Engineer: A glutamate stands out on one helix of this target, a charge right beside a patch of leucines. The protein is a type IV restriction endonuclease Mrr domain-containing protein from Chloroflexota, possibly a single domain of it, and the binder is a nanobody.

The target sequence is MPSTRELCQLARQAGYEVIGEQQIRTNRWLLTLRDAEHAELLVLVQARRLVVAADVQDLAELVQLRRASRGILLVYGGTFSPAAQRTLAELPGAPLQLCGALPPAAPPAPDERIKVVAPHPIG

The starting nanobody is QVQLQESGGGLVQAGGSLRLSCAASGRTNIIFTMGWFRQAPGKEREFVAAIDWIRGTTNYADSVKGRFTISRDNAKNTVYLQMNSLKPEDTAVYYCAASVFYDPYAEYHYWGQGTQVTVSS

Predicted structure:
Amino acid sequence: MPSTRELCQLARQAGYEVIGEQQIRTNRWLLTLRDAEHAELLVLVQARRLVVAADVQDLAELVQLRRASRGILLVYGGTFSPAAQRTLAELPGAPLQLCGALPPAAPPAPDERIKVVAPHPIG
Amino acid sequence: QVQLQESGGGLVQAGGSLRLSCAASGRTNIIFTMGWFRQAPGKEREFVAAIDWIRGTTNYADSVKGRFTISRDNAKNTVYLQMNSLKPEDTAVYYCAASVFYDPYAEYHYWGQGTQVTVSS
């Protein structure tokens, strides 16, 4: 069972800024993070063997009501039910992901960072 | 999909007491704060009290501090407002409200139908 401190550290290690954290239950947390593009996202963490359709619906409603840019439903030590996966598929346009680990905050693309545009001709 | 049902309103003499209840049902797992608002005829709805679902932190409007007490029973998904030393200016429809934010002054997303409280002189 992870602690709130451990979850926040995992988020920072993945490159996110942690701007809020709240343990909802012994096995459930809501993290408010900022990614590398400064967009706010919600991470609903479920430390259980099986994450179900209701968890997806909860995150979808939280993202909408809190006006976050997106949401991640993170399972810790478990899996997503087929019903959870179908529920996500039935929410077109909802900016949600189901994850077993936090994806990295979007690091700069190496080619876009290395691209140096030569000065245009001096006229 | 959160439903809120208030109860306990009524008529009481000034100086008396009432206890309001609000039961939450449906998808209550996303509720972080519950509170009470009131609206007298011809006036704007105003904040009365709120309680944080996780930590139990309470907040009160200045006009009710020391007289009203908000409490919760998380096992029943219910909040209570104990109103003591009631005054005629407390006469209003009292609404239960619930928020997905832990900040008692942020937006409230779910509302009950309201219960009338009338305080006579």

How do they meet?

Analyst: All structures and binding effects here are computed, not measured. Numbering runs sequentially along each chain, without an antibody scheme. That glutamate is Glu61, and the site spans its helical surface, neighboring strands and a loop at Arg67. The binder's CDR1 and CDR3 make most of the contacts.

Engineer: What does M34V do in the binder's CDR1?

Analyst: It scores about level with the parent sequence, our best design so far, and is not kept. Met34 has no persistent target contact, and the valine design yields no reliable pose to interpret.

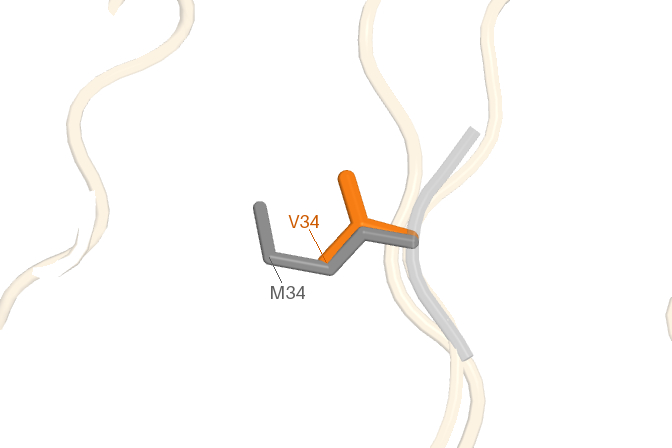
M34V is shown with no target residue near enough to draw; close-ups color the old side chain gray, the new one orange and target residues blue. In every panel, a dashed line is a polar contact in that particular model; the text follows the consensus of the predictions, so the two can differ.

Engineer: How about V100T/F101N in CDR3?

Analyst: The calculation disfavors the pair. Val100 rests against the target's Leu62 and Leu65 and makes a backbone hydrogen bond to Arg66, which Phe101 also touches. The new pose is uncertain. Polar threonine may suit the leucines poorly, but the two replacements cannot be judged separately.

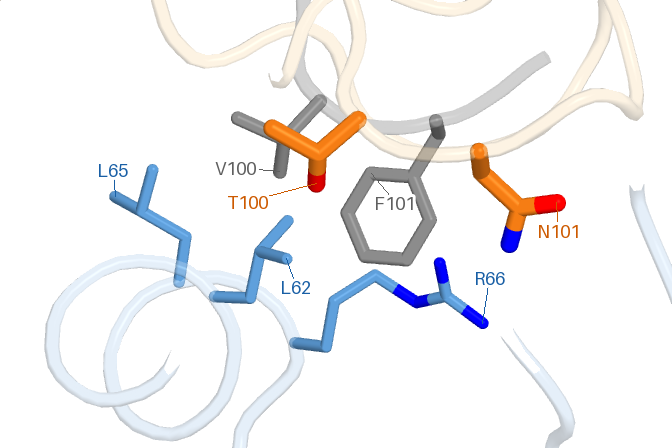
V100T/F101N is shown with target Leu62, Leu65 and Arg66.

Engineer: And A106G, in the same loop?

Analyst: It scores below the parent sequence. Ala106 makes no steady target contact and the variant has no dependable pose, so contacts offer no explanation. Glycine might make the loop too flexible.

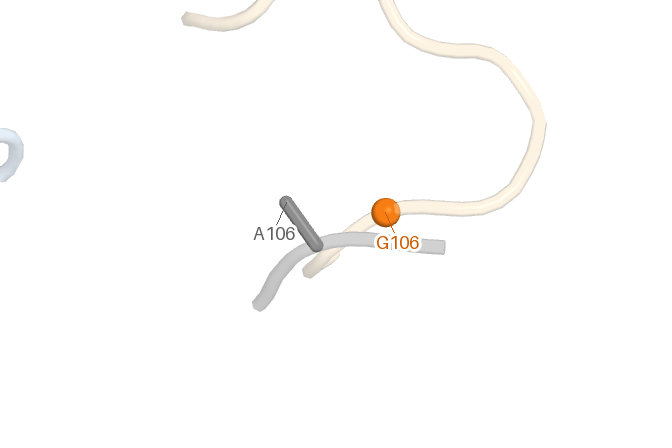
A106G is shown with no target residue within drawing range.

Engineer: What happens with Y102H in CDR3?

Analyst: This design is superior by the score and becomes the parent sequence. Tyr102 leans on the target's strand residue Gln22. Histidine keeps that contact and adds a hydrogen bond to it. The smaller ring may fit more comfortably, and the bond may contribute.

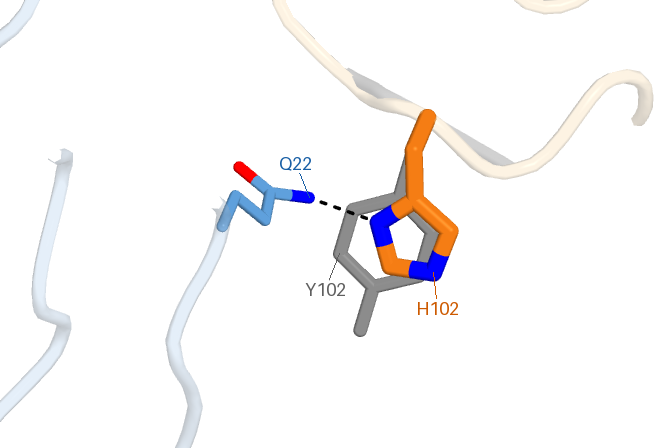
Y102H is shown with target Gln22.

Engineer: Where does Y105F in CDR3 land?

Analyst: It scores on a par with the parent sequence, so Tyr105 stays. Neither ring has a lasting target contact, which may be why removing the hydroxyl matters little.

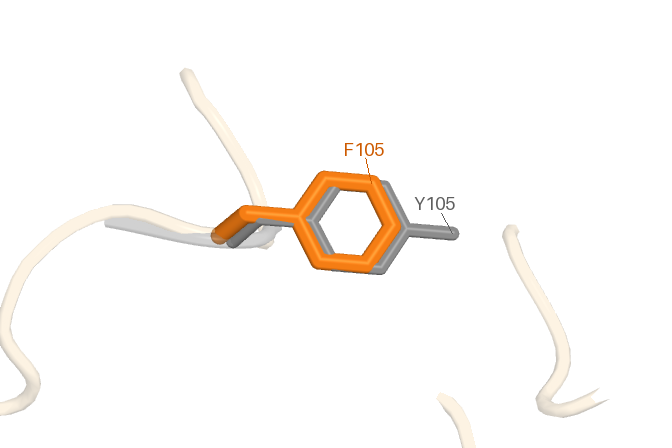
Y105F is shown with no target residue close enough to include.

Engineer: What about F101E?

Analyst: The score is essentially unchanged, and Phe101 is retained. Glutamate lies against the target's Arg66 as phenylalanine does, but no salt bridge appears despite the opposite charges. An aromatic ring seems unnecessary here, which hints at Val100 as the sensitive member of the earlier pair.

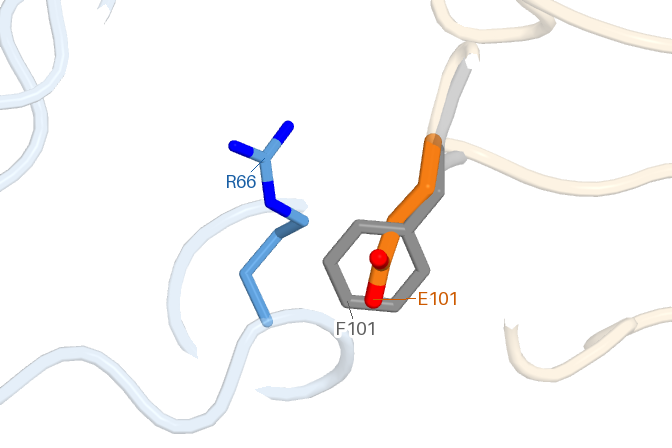
F101E is shown with target Arg66.

Engineer: How does I30K fare in CDR1?

Analyst: It is strongly disfavored by the calculation. Ile30 nestles against Asp58, Glu61 and Leu62 on the target's helix, while lysine gives no trustworthy pose. The two acids might seem to invite a positive charge, but the spot probably needs isoleucine's nonpolar shape against the leucine and the acids' carbon stems.

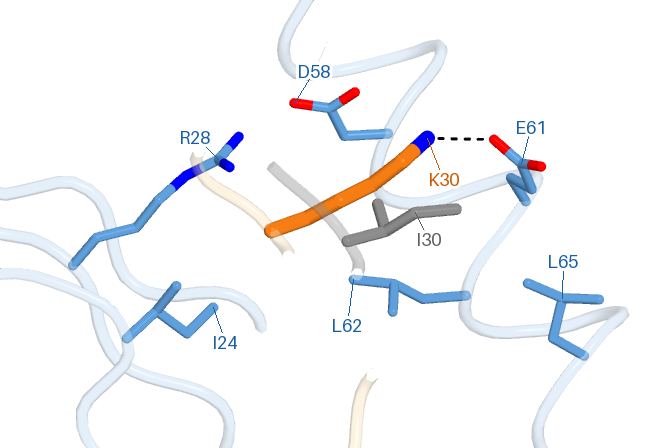
I30K is shown with target Ile24, Arg28, Asp58, Glu61, Leu62 and Leu65.

Engineer: And I30V?

Analyst: That scores far below the parent sequence, with no reliable pose. Valine is nonpolar and branched like isoleucine but one carbon shorter. The likely lesson is that filling the space beside the target's Asp58, Glu61 and Leu62 takes the right reach as well as hydrophobicity.

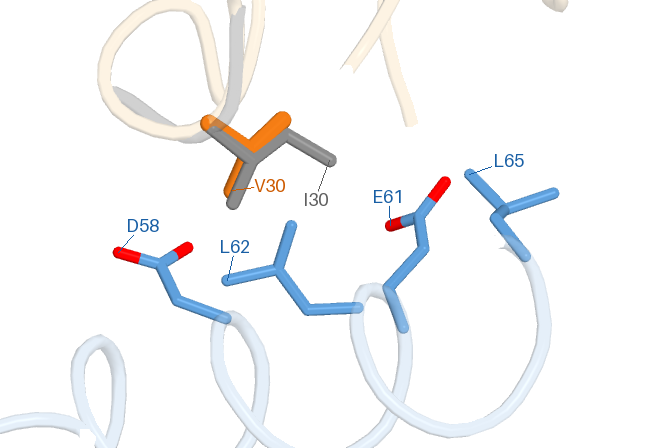
I30V is laid onto the earlier design's pose, with target Asp58, Glu61, Leu62 and Leu65.

Engineer: What comes of H102F/Y105F?

Analyst: The calculation favors it, and both replacements enter the parent sequence. Phe102 still packs against the target's Gln22 but gives up histidine's hydrogen bond, and the binder's Phe32 loses its own Gln22 contact. Phe105 makes no steady contact. Since Y105F alone is neutral, the gain probably comes from position 102, where ring fit seems to count for more than hydrogen bonding.

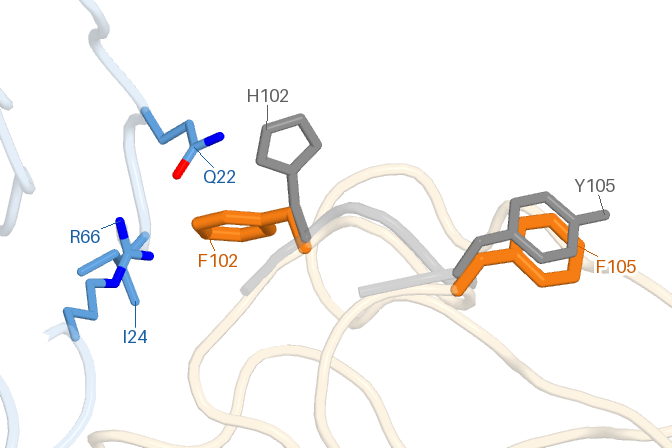
H102F/Y105F is shown with target Gln22, Ile24 and Arg66.

Engineer: How does I30T/F102W compare?

Analyst: It is markedly inferior by the score. The parent's contacts, Ile30 with the target helix and Phe102 with Gln22, give way to an uncertain pose. Threonine is short and polar, so harm at position 30 would fit the valine result, but this design cannot divide the blame.

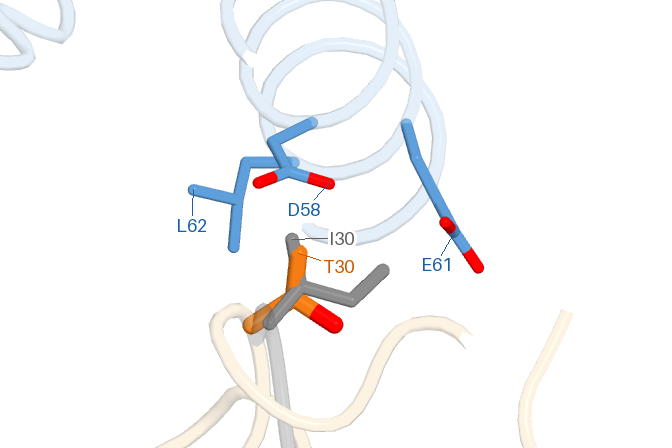
The I30T replacement is shown with target Asp58, Glu61 and Leu62.

Engineer: And F102W by itself?

Analyst: It scores below the parent sequence, though less severely than the pair, suggesting that I30T adds damage of its own. Tryptophan keeps the Gln22 contact and also reaches the target's Leu30. Touching more does not help, perhaps because the double ring is too bulky.

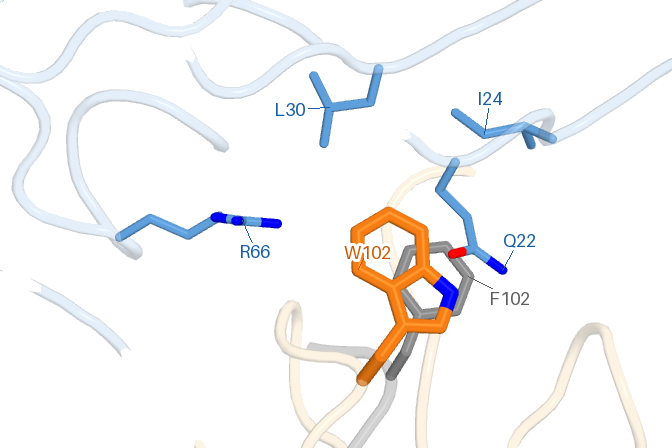
F102W is shown with target Gln22, Ile24, Leu30 and Arg66.

Engineer: What does F32Q do in CDR1?

Analyst: The calculation disfavors it heavily. Phe32 covers Ile24 and Leu30 on the target's strands, and the glutamine design cannot be placed with confidence. A polar amide is presumably a poor substitute for a broad ring on that hydrophobic surface.

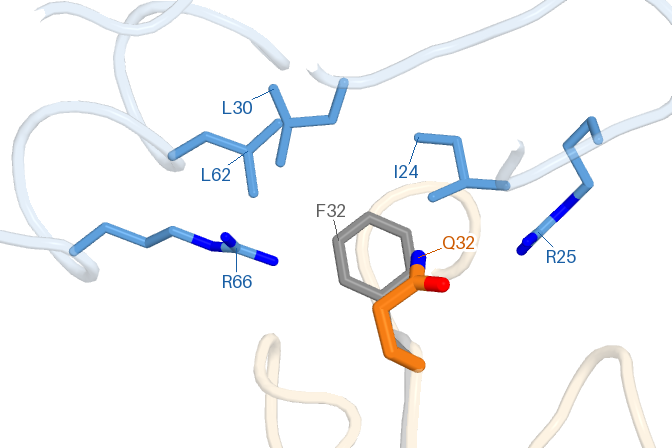
F32Q is shown with target Ile24, Arg25, Leu30, Leu62 and Arg66.

Engineer: How about I54R in CDR2?

Analyst: It roughly ties with the parent sequence and is not carried forward. Ile54 touches the target's Ile24, whereas arginine lies along Gln23 and hydrogen-bonds to its backbone. The polar contact seems to be an even trade for the nonpolar one.

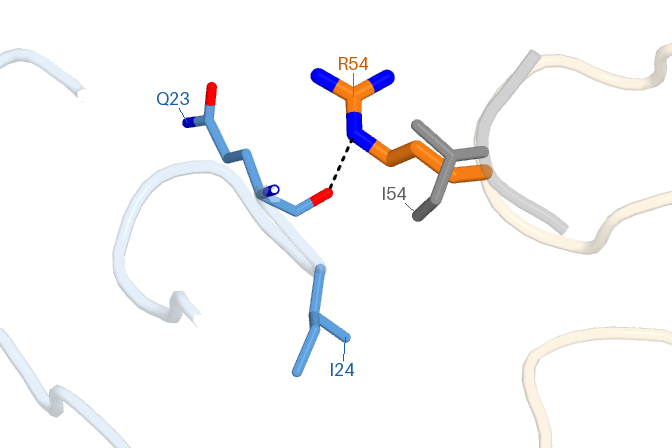
I54R is shown with target Gln23 and Ile24.

Engineer: What is the result for F32N/Y110F?

Analyst: It scores far below the parent sequence, and its pose is unreliable. Asparagine removes the ring that covers the target's Ile24 and Leu30. In CDR3, Tyr110 contacts Leu65 and hydrogen-bonds to Glu61 through a hydroxyl that phenylalanine lacks. The loss resembles that of F32Q, but neither replacement is isolated.

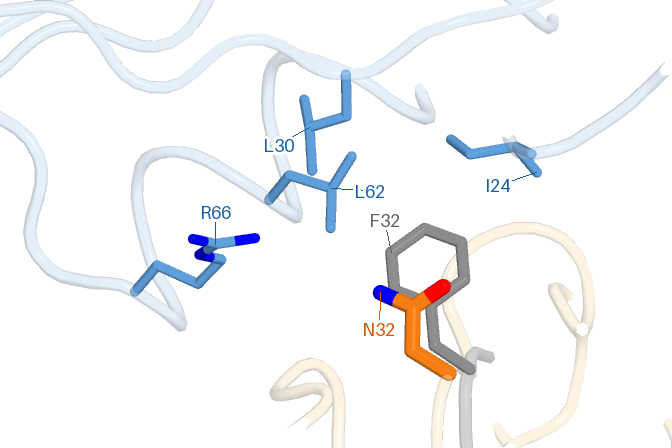
The F32N replacement is shown with target Ile24, Leu30, Leu62 and Arg66.

Engineer: What about N29S in CDR1?

Analyst: It is favored by the calculation and joins the parent sequence. Asn29 hydrogen-bonds to the target's Arg25, while serine bonds to Asp58 instead. Its short hydroxyl side chain may help seat CDR1 against the helix, right beside the binder's Ile30.

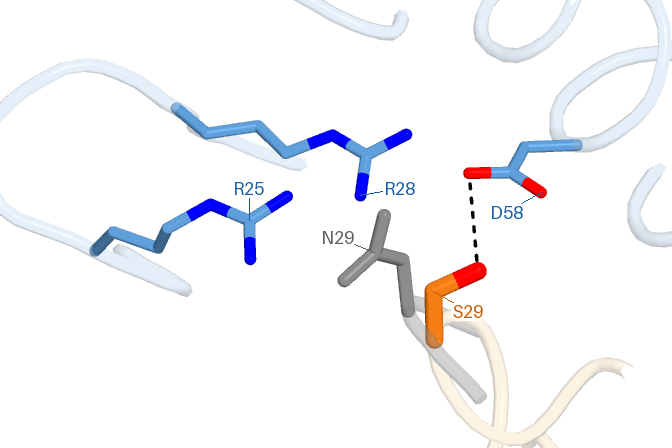
N29S is shown with target Arg25, Arg28 and Asp58.

Engineer: Which design is best overall?

Analyst: The one carrying N29S/Y102F/Y105F relative to the start. It scores far above the starting nanobody, with a moderately confident predicted interface.

Its sequence is QVQLQESGGGLVQAGGSLRLSCAASGRTSIIFTMGWFRQAPGKEREFVAAIDWIRGTTNYADSVKGRFTISRDNAKNTVYLQMNSLKPEDTAVYYCAASVFFDPFAEYHYWGQGTQVTVSS

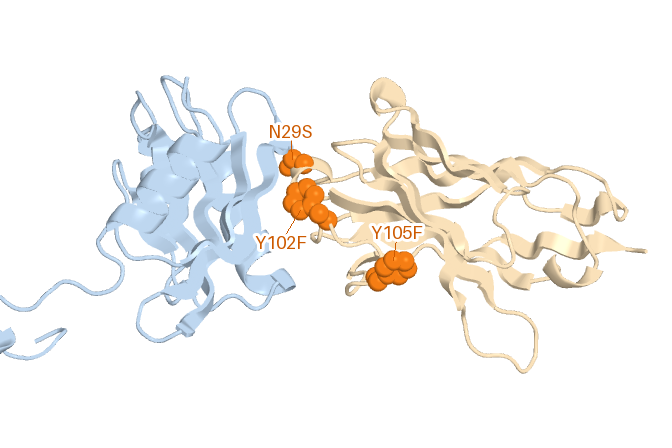
The whole final complex is shown with the target pale blue, the binder pale orange and side chains that differ from the start as orange spheres.

Engineer: So what does this target want from a binder?

Analyst: The predictions favor a closely fitted nonpolar core. That means the binder's Ile30 against the target's Asp58, Glu61 and Leu62, its Phe32 over Ile24, Leu30 and Leu62, and probably its Val100 on Leu62 and Leu65. Phenylalanine is the preferred ring at binder position 102, facing Gln22, and serine is preferred at 29, bonding to Asp58.

Around that core, the model has the binder's Arg27 forming salt bridges with Asp58 and Glu61, its Glu107 pairing with Arg67, and its His109 and Tyr110 touching Leu65, though none of these is tested alone. Binder positions 54, 101 and 105 tolerate the single replacements tried. The predictions argue against shortening or charging Ile30, putting an amide at 32, enlarging 102 to tryptophan, or placing glycine at 106.